# Mutating a minibinder against an Aquificae nucleotidyltransferase domain

The target was a polymerase beta nucleotidyltransferase domain-containing protein from Aquificae. The site spanned helices, strands and loops, mixing hydrophobic and charged side chains.

Target sequence: MAYTKEDYMRLVATAIEKILKDRCLIIFFGSILTERFSRTSDIDVAIFCKERLKFKDYLKLEEELENVPILRDIDLVDIRDVKNLNFLENILRGKIWRSSPELLEDLKRHIEGLKR

Starting minibinder, 93 residues: DEEEEEEEEEEALELAEMNLENFLEFIRDAIDELDSNDDVDDEIKDRFYRYLLRQAISRLDRLQEFSGPDESLIRRAIRYIIQLRQKIFELRQ

A model of the two together, with the target as the first chain:
């Protein structure tokens, strides 16, 4: 294999950071973290930003992600759009690639709001 | 180990189902917002509907690689995909 799991994550994260800079947490989840990851597996990545993304932000991300030299689908999840707590818990058990104390505190506040 | 492998398969299916279901809700909310928003260019709407379509198809294709996925979820996903294709068609007329 030309790329390791770490290489895939780095390429995807670099593309996201090019558009979103340091505004967002980046968390990888799903099969890339497991023995099920294969040559045909999608890459699941979640983001959590200080503010909700606008439509144009998604389009810039899509364009940049399409230019990543990876022949796999890259499935993006915005945590601000996740309403199912079980799904959220699965994402949060993932690998945190980018974070900051400020973003982690905002995420904690967001989660508390969902649980009530 | 066969038991461990089956458990991992079930967990992967469940995650894929939650991922698709969450994305279908995002599609519903996005359509509701864009349909009522005359301030967004038709070109931007078209590009965003195509983004949603690609993301939905990716998730649906992954789900269909499993044995025994939730059929009602698949039918719901197909319905949204058809709706998105219709939205794109209408924008280009």
């Amino acid at each position: 294999m030309a790329y390791t799991k770490e290489d895939y994550m780095r390429l995807v994260a670099t593309a996201i950071e090019k558009i979103l800079k340091d505004r967002c947490l980046i968390i990888f989840f799903g099969s890339i973290l497991t023995e099920r990851f294969s040559r045909t597996s999608d890459i699941d990545v979640a983001i959590f930003c200080k503010e909700r993304l606008k439509f144009k932000d998604y389009l810039k991300l899509e364009e940049e992600l399409e230019n990543v030299p990876i022949l796999r689908d890259i499935d993006l999840v915005d945590i601000r759009d996740v309403k199912n707590l079980n799904f959220l818990e699965n994402i949060l058990r993932g690998k945190i690639w980018r974070s900051s104390p400020e973003l982690l505190e905002d995420l904690k506040r967001h989660i508390e709001g969902l649980k009530r | 180990d066969e038991e461990e492998e089956e458990e991992e398969e079930e967990e992967a299916l469940e995650l894929a189902e939650m991922n698709l279901e969450n994305f279908l809700e995002f599609i519903r909310d996005a359509i509701d917002e864009l349909d009522s928003n005359d301030d967004v260019d038709d070109e931007i709407k078209d590009r965003f509907y195509r983004y949603l379509l690609r993301q939905a198809i990716s998730r649906l294709d992954r789900l269909q690689e499993f044995s025994g996925p939730d059929e009602s979820l698949i039918r719901r996903a197909i319905r949204y995909i058809i709706q998105l294709r219709q939205k794109i068609f209408e924008l280009r007329q």

The binder's first helix lay along target Arg36, Phe87 and Lys83. Its second ran from target Phe55, Tyr58 and Leu59, past Glu62, to Asp42, Asp44 and Asp75. Every structure and change in binding described here was computed, not measured. Mutations were made in the binder, and each mutant was compared with the reference, the best design up to that point.

## N19L+F89A

Binder Asn19 hydrogen-bonded to target Asp44 and rested against Phe87, while binder Phe89 lay outside the interface. Predicted binding was improved, and this mutant became the reference.

Leu19 gave up the hydrogen bond but touched both target Phe29 and Phe87, and binder Leu15 also reached Phe29. A hydrophobic side chain probably suited these aromatic rings better than an amide. Ala89 made no contact, although its contribution was not tested separately.

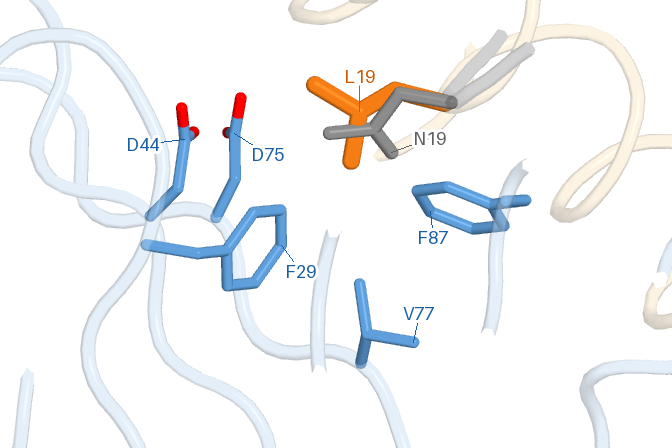
N19L near target Phe29, Asp44 and Phe87, with the old side chain gray, the new one orange and target residues blue. The close-ups each come from a single predicted structure, whose polar contacts are dashed; the text counts only contacts that most of the models share.

## L19V+R62E

Binder Leu19 touched target Phe29 and Phe87, and binder Arg62 formed salt bridges with target Asp42, Asp44 and Asp75. The mutant ranked far lower and was discarded.

It could not be placed reliably on the target. A carboxylate facing clustered aspartates was the likely problem, though the shorter valine may also have cost packing.

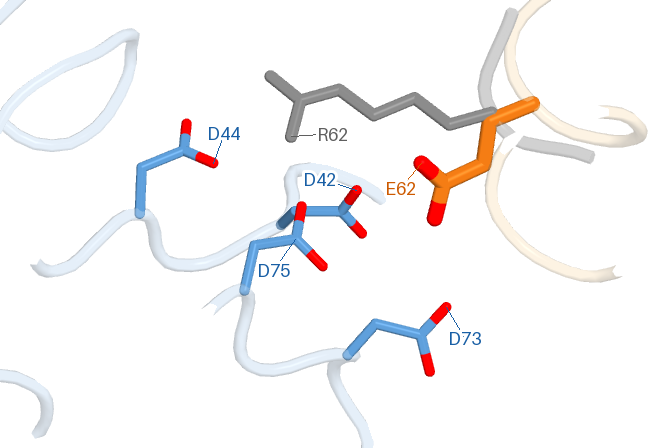
R62E with target Asp42, Asp44, Asp73 and Asp75.

## A12G+E25K+R28L+R62K

Binder Ala12 grazed target Arg36, Glu25 and Arg28 lay near target Lys83, and Arg62 bridged the aspartates. This combination scored far below the reference.

Binder Lys62 kept the salt bridge to target Asp42 but lost Asp44 and Asp75, suggesting that an amine could not replace arginine's broad guanidinium group. Gly12 and Leu28 made no contact, and Lys25 stayed marginal. Glycine may also have weakened the helix.

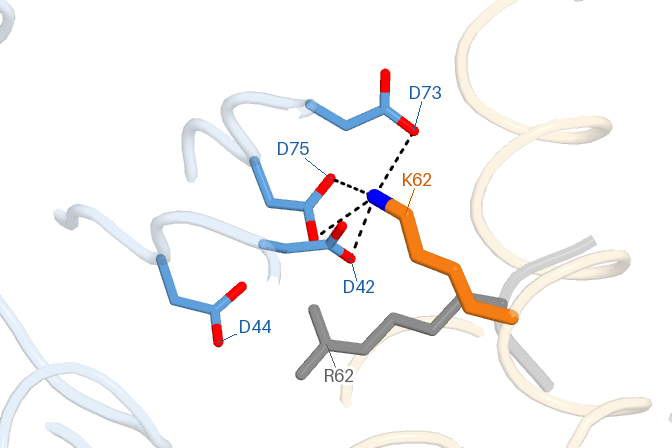
R62K beside target Asp42, Asp44 and Asp75.

## N22W+S58R

Binder Asn22 sat against target Val82 and Phe87, and binder Ser58 hydrogen-bonded to target Asp73. The pair underperformed in silico and was dropped.

Trp22 added contacts with target Val77 and Asp81, and Arg58 formed salt bridges with target Asp42, Asp73 and Asp75. These gains did not explain the result. The larger residues may have disturbed the fit nearby, since binder Tyr51 lost target Tyr58 and Leu59.

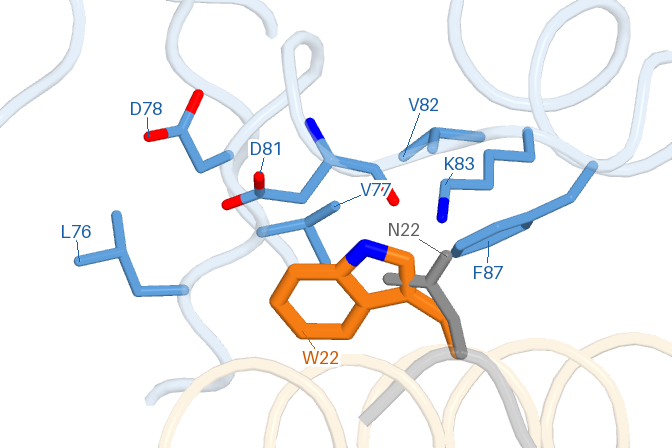
N22W among target Val77, Asp81, Val82 and Phe87.

## E25K+F26Y+R28H+R62K

Binder Glu25 and Arg28 lay near target Lys83, Phe26 touched target Tyr58 and Asp81, and Arg62 engaged the aspartates. The mutant was predicted to bind far worse.

No dependable complex emerged. Lysine at binder position 62 had again accompanied a large drop, but both mutants also carried E25K and lacked Arg28, so the cause remained uncertain.

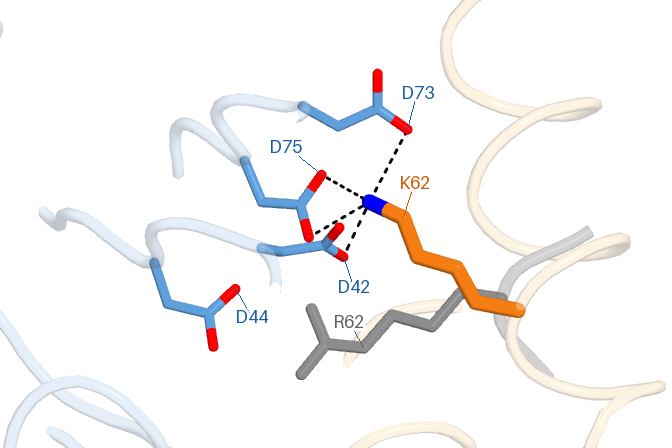
R62K with target Asp42, Asp44, Asp73 and Asp75.

## F26Y+L34E+F48M+Y51D

Binder Phe26, Leu34, Phe48 and Tyr51 together covered target Phe55, Tyr58 and Leu59, with Tyr51 also reaching Glu62. Predicted binding was greatly reduced.

The mutant's position on the target was unresolved. Introducing carboxylates and removing aromatic rings at once probably left this hydrophobic patch poorly matched.

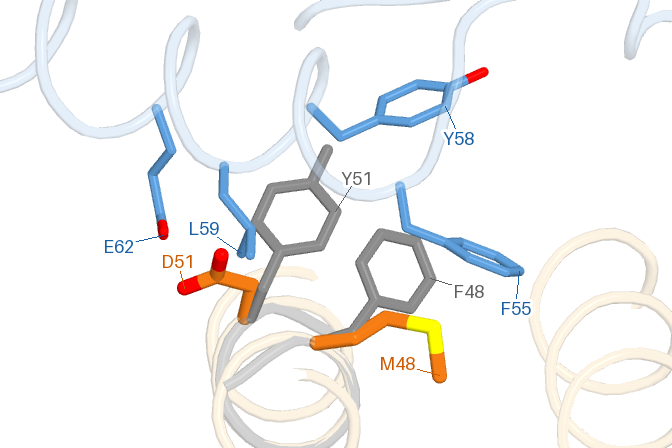
F48M and Y51D, laid onto the earlier design's pose, near target Phe55, Tyr58, Leu59 and Glu62.

## E8A+A30S+V40L+I44F

Binder Glu8 touched target Arg36 and Ile44 touched target Lys56, while Ala30 and Val40 had no lasting contact. The mutant outperformed the reference in silico and replaced it, carrying these mutations forward alongside N19L+F89A.

Binder Ser30, Leu40 and Phe44 all met target Phe55, with Phe44 also touching Lys56 and Leu59. Ala8 remained against target Arg36. Fuller burial of the hydrophobic patch was a plausible reason, though no mutation was isolated.

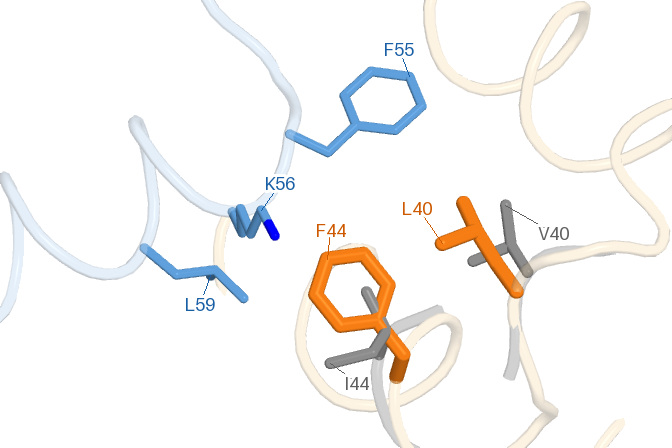
I44F and V40L beside target Phe55, Lys56 and Leu59.

## E10R+D46Y+I57Q+R79G

Binder Glu10, Asp46, Ile57 and Arg79 had no persistent contact with the target. Predicted binding was essentially unchanged, and the reference was kept.

The replacements made none either, which probably explained why such different chemistry was tolerated.

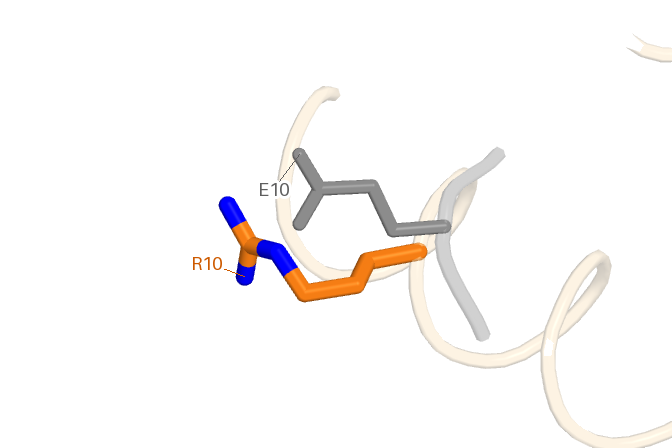
E10R, with no target residue close enough to be drawn.

## E5K+A8E+E9W+R54M

Binder Glu5 brushed target Arg36, Ala8 rested against it and Glu9 formed a salt bridge with it. Binder Arg54 paired with target Glu62. The mutant ranked far below the reference.

Glu8 made its own salt bridge to target Arg36, but Lys5, Trp9 and Met54 were all out of contact. The new ion pair apparently could not make up for those lost.

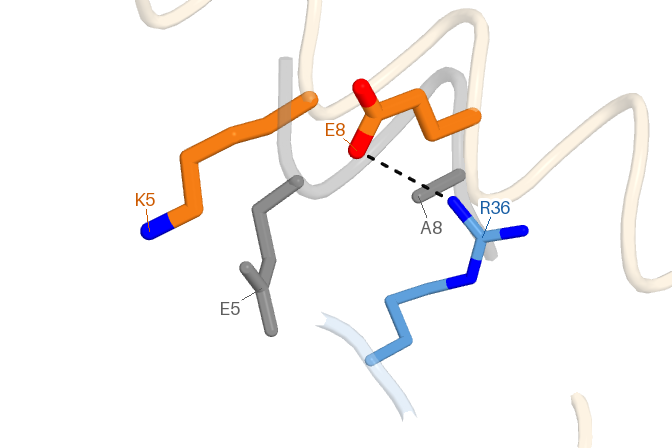
A8E and E5K near target Arg36.

## E33Q+D42N

Binder Glu33 leaned on target Phe55, and binder Asp42 lay off the interface. The mutant scored about level with the reference and was not adopted.

Gln33 still touched target Phe55, although binder Ser30 no longer did, and Asn42 made no contact. Neither negative charge seemed necessary.

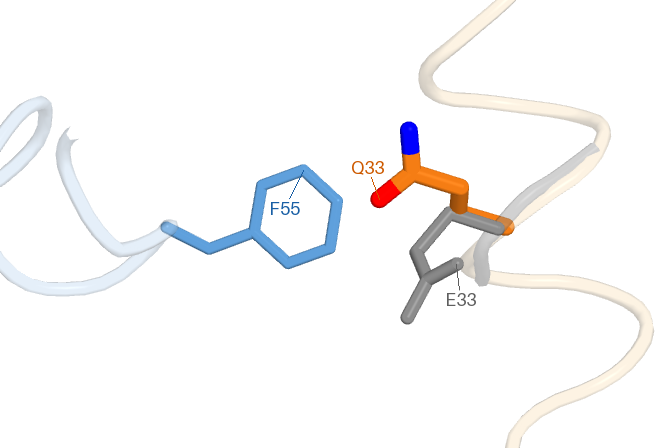
E33Q beside target Phe55.

## D29Y+Y51E

Binder Asp29 formed a salt bridge with target Lys83, and Tyr51 touched target Tyr58, Leu59 and Glu62. Predicted binding hardly changed, so the reference stood.

Tyr29 hydrogen-bonded to target Arg52 and touched Phe55. Glu51 lost target Tyr58 and sat near the like charges of Glu62 and Glu66. Binder Arg54 lost its salt bridge but met target Glu66, while binder Arg47 paired with target Glu63. Gains and losses may have cancelled.

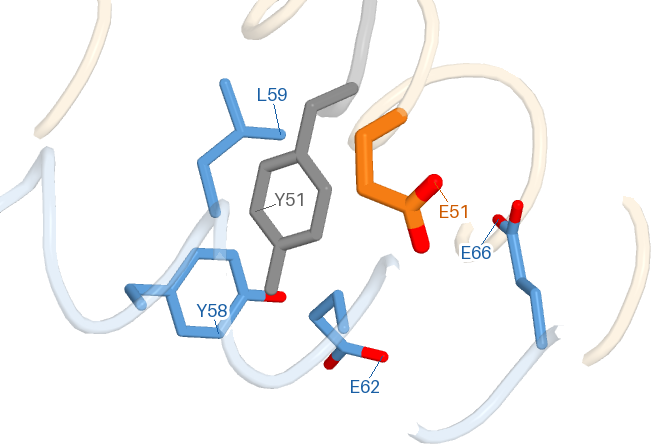
Y51E near target Tyr58, Leu59, Glu62 and Glu66.

## E5K+E9Q+S30E+Y51W

Binder Glu5 and Glu9 faced target Arg36, Ser30 touched target Phe55, and Tyr51 lay across target Tyr58, Leu59 and Glu62. The mutant underperformed badly in silico.

No trustworthy binding arrangement was found. Removing negative charge near target Arg36, adding it beside Phe55 and enlarging the ring at binder position 51 could each have contributed.

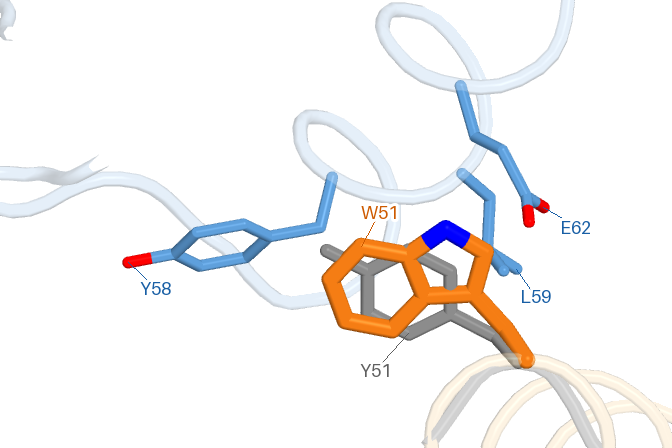
Y51W, laid onto the earlier design's pose, near target Tyr58, Leu59 and Glu62.

## M18D+S72E

Binder Met18 touched target Phe87 and Asn90, while Ser72 was away from the interface. The mutant ranked about the same and was set aside.

Asp18 kept target Phe87 but lost Asn90, and Glu72 made no contact. Tolerance of a charge suggested that binder position 18 lay at an exposed edge.

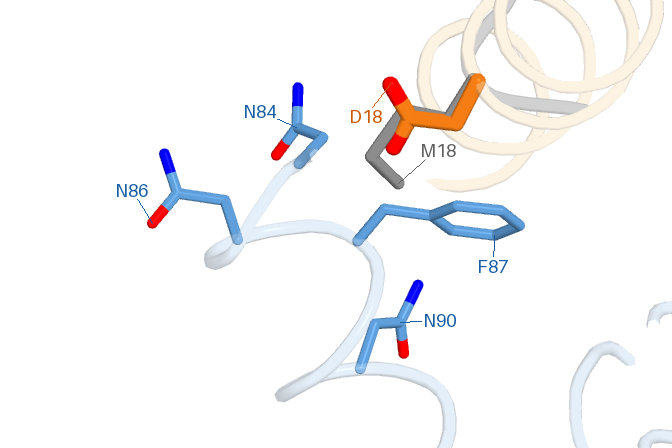
M18D near target Asn86, Phe87 and Asn90.

## L19F+S30F+L34K+F48M

Binder Leu19 met target Phe29 and Phe87. Binder Ser30, Leu34 and Phe48 surrounded target Phe55, with Phe48 also touching Tyr58 and Leu59. Predicted binding was sharply reduced.

Phe19 extended to target Asp44, Asp75 and Val77, possibly crowding carboxylates that prefer water or polar partners. Phe30 and Met48 kept their predecessors' contacts, but Lys34 and binder Leu40 lost target Phe55, and binder Arg54 lost its salt bridge. Several regions may therefore have suffered.

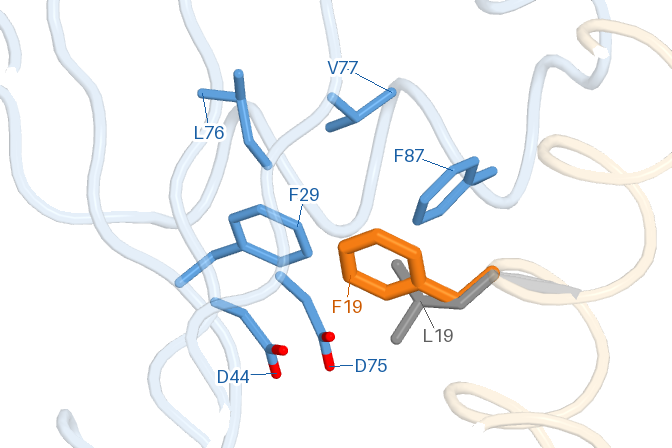
L19F among target Phe29, Asp44, Asp75, Val77 and Phe87.

## R28L+R54Y

Binder Arg28 sat near the like charge of target Lys83, and Arg54 paired with target Glu62. The mutant was predicted to bind worse.

Neither replacement touched the target. Losing arginine's attraction to the acidic surface around target Glu62 probably outweighed any relief of repulsion, although R28L was not tested alone.

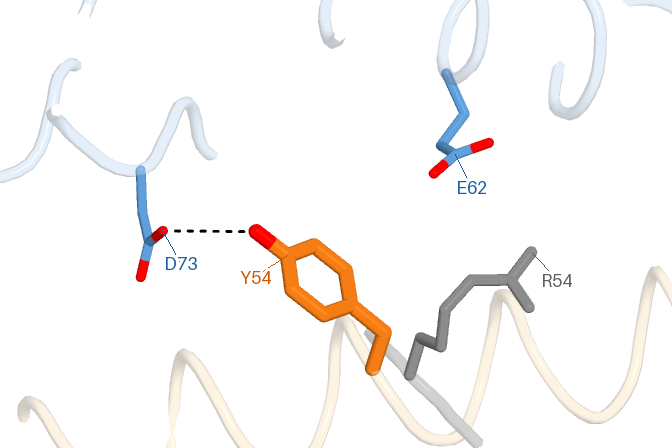
R54Y with target Glu62 and Asp73.

## L19I+D29E

Binder Leu19 rested against target Phe29 and Phe87, and Asp29 paired with target Lys83. The mutant scored on a par with the reference, which was retained.

Ile19 touched the same rings. Glu29 kept the salt bridge while approaching target Asp81, and binder Glu25 also paired with Lys83. These conservative changes apparently preserved the chemistry that mattered.

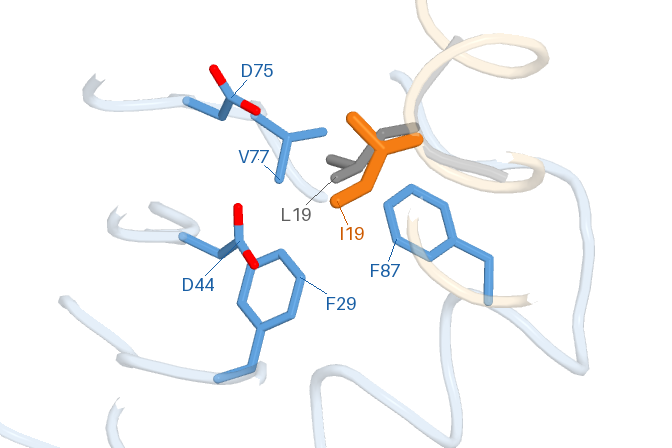
L19I near target Phe29 and Phe87.

## L19F+E25A+F26W+R54T

Binder Leu19 touched target Phe29 and Phe87, Glu25 grazed target Lys83, Phe26 met target Tyr58 and Asp81, and Arg54 paired with target Glu62. This set ranked far lower.

Trp26 gained a hydrogen bond to target Asp81, but Ala25 and Thr54 made no contact. Phe19 again reached target Asp44 and Asp75, and binder Arg62 lost its salt bridge to Asp44. Crowding of the aspartates and removal of Arg54 were both plausible causes.

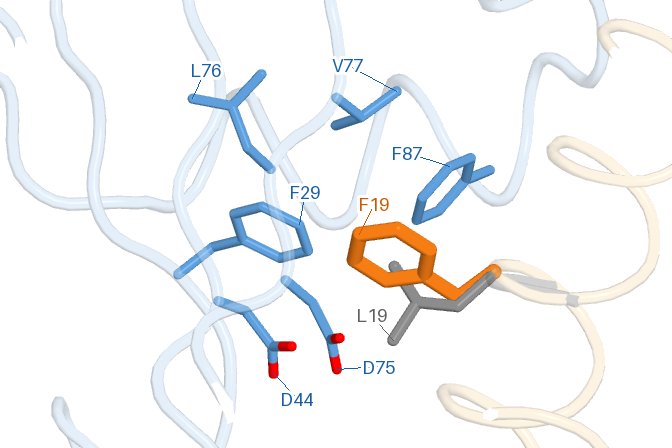
L19F beside target Phe29, Asp44, Asp75, Leu76 and Phe87.

## L15Y+Y51H

Binder Leu15 lay against target Phe29 and Phe87, and Tyr51 against target Tyr58, Leu59 and Glu62. Predicted binding fell steeply.

Tyr15 left target Phe87, touched Gly30 and hydrogen-bonded to Asp44. His51 lost target Tyr58 and hydrogen-bonded to Glu62, which lost its bonds to binder Arg54 and Gln55. Since similar losses had been tolerated with Y51E, suspicion leaned toward L15Y, though D29Y might have compensated in that earlier mutant.

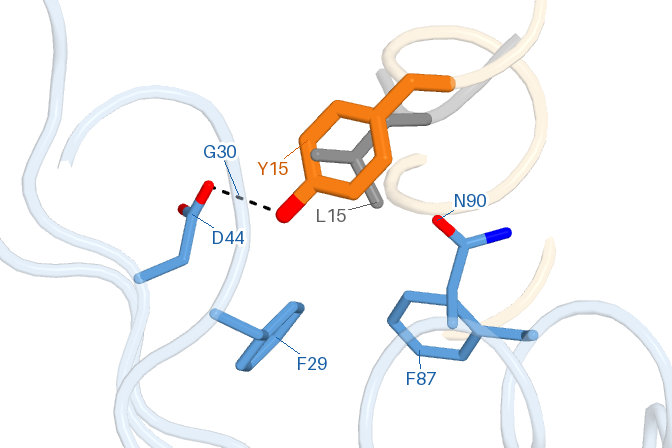
L15Y near target Phe29, Gly30, Asp44 and Phe87.

## L19M+S30A+L40A+D46F

Binder Leu19 touched target Phe29 and Phe87, Ser30 and Leu40 touched target Phe55, and Asp46 was off the interface. Predicted binding was about the same, and the reference remained.

Flexible Met19 kept both rings and reached target Asp75 and Val77. Ala30 still met target Phe55, as binder Phe26 now did, while Ala40 and Phe46 made no contact. This hinted that Phe44 mattered more than Ser30 or Leu40, unless the new contacts masked a loss.

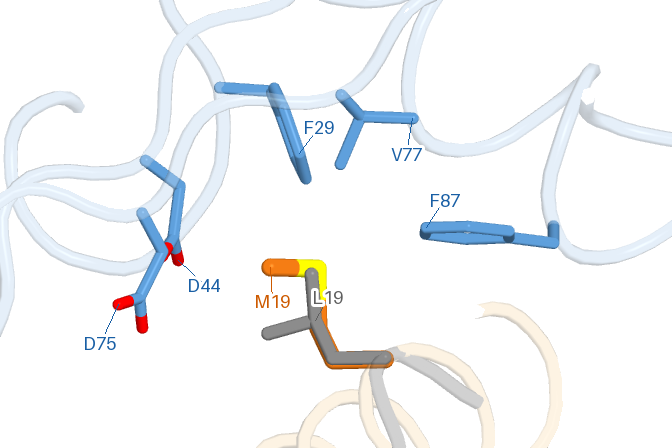
L19M among target Phe29, Asp75, Val77 and Phe87.

## The final design

The best design was E8A+N19L+A30S+V40L+I44F+F89A. It ranked far above the start, and its interface was predicted with confidence.

Final sequence: DEEEEEEAEEEALELAEMLLENFLEFIRDSIDELDSNDDLDDEFKDRFYRYLLRQAISRLDRLQEFSGPDESLIRRAIRYIIQLRQKIAELRQ

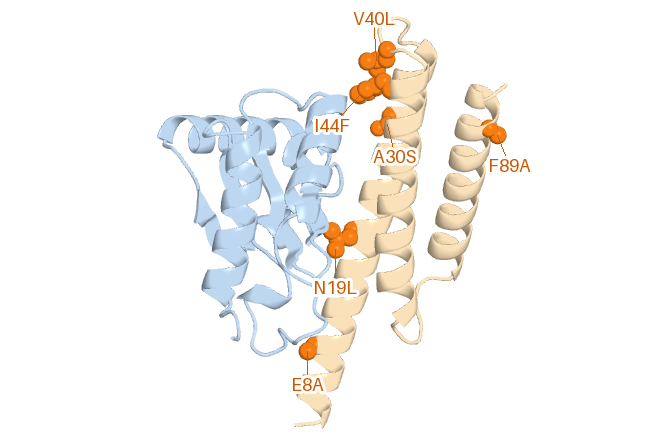
The final complex, with the target pale blue, the binder pale orange and side chains that differ from the start as orange spheres.

## What the target wanted from a binder

The predictions favored hydrophobic cover for two patches, though all the evidence came from combined mutations. Target Phe29 and Phe87 suited leucine at binder position 15 and a medium aliphatic residue at 19, whether leucine, isoleucine or methionine. Target Phe55, Tyr58 and Leu59 suited binder Phe26, Leu34, Phe44 and Phe48, supported by Leu40 and Tyr51, both of which were replaceable in some combinations.

Around these patches, the predictions favored complementary charges: binder Arg62 against target Asp42, Asp44 and Asp75, binder Arg54 near target Glu62, and binder Glu9 against target Arg36. Every mutant that replaced one of these ranked lower, even with lysine at 62. Binder positions 18, 29 and 33 were more permissive.

The changes to avoid, on these predictions, were aromatic rings at binder positions 15 and 19, charges at 34, and loss of those charged anchors. Extra contacts from larger side chains did not by themselves signal better predicted binding.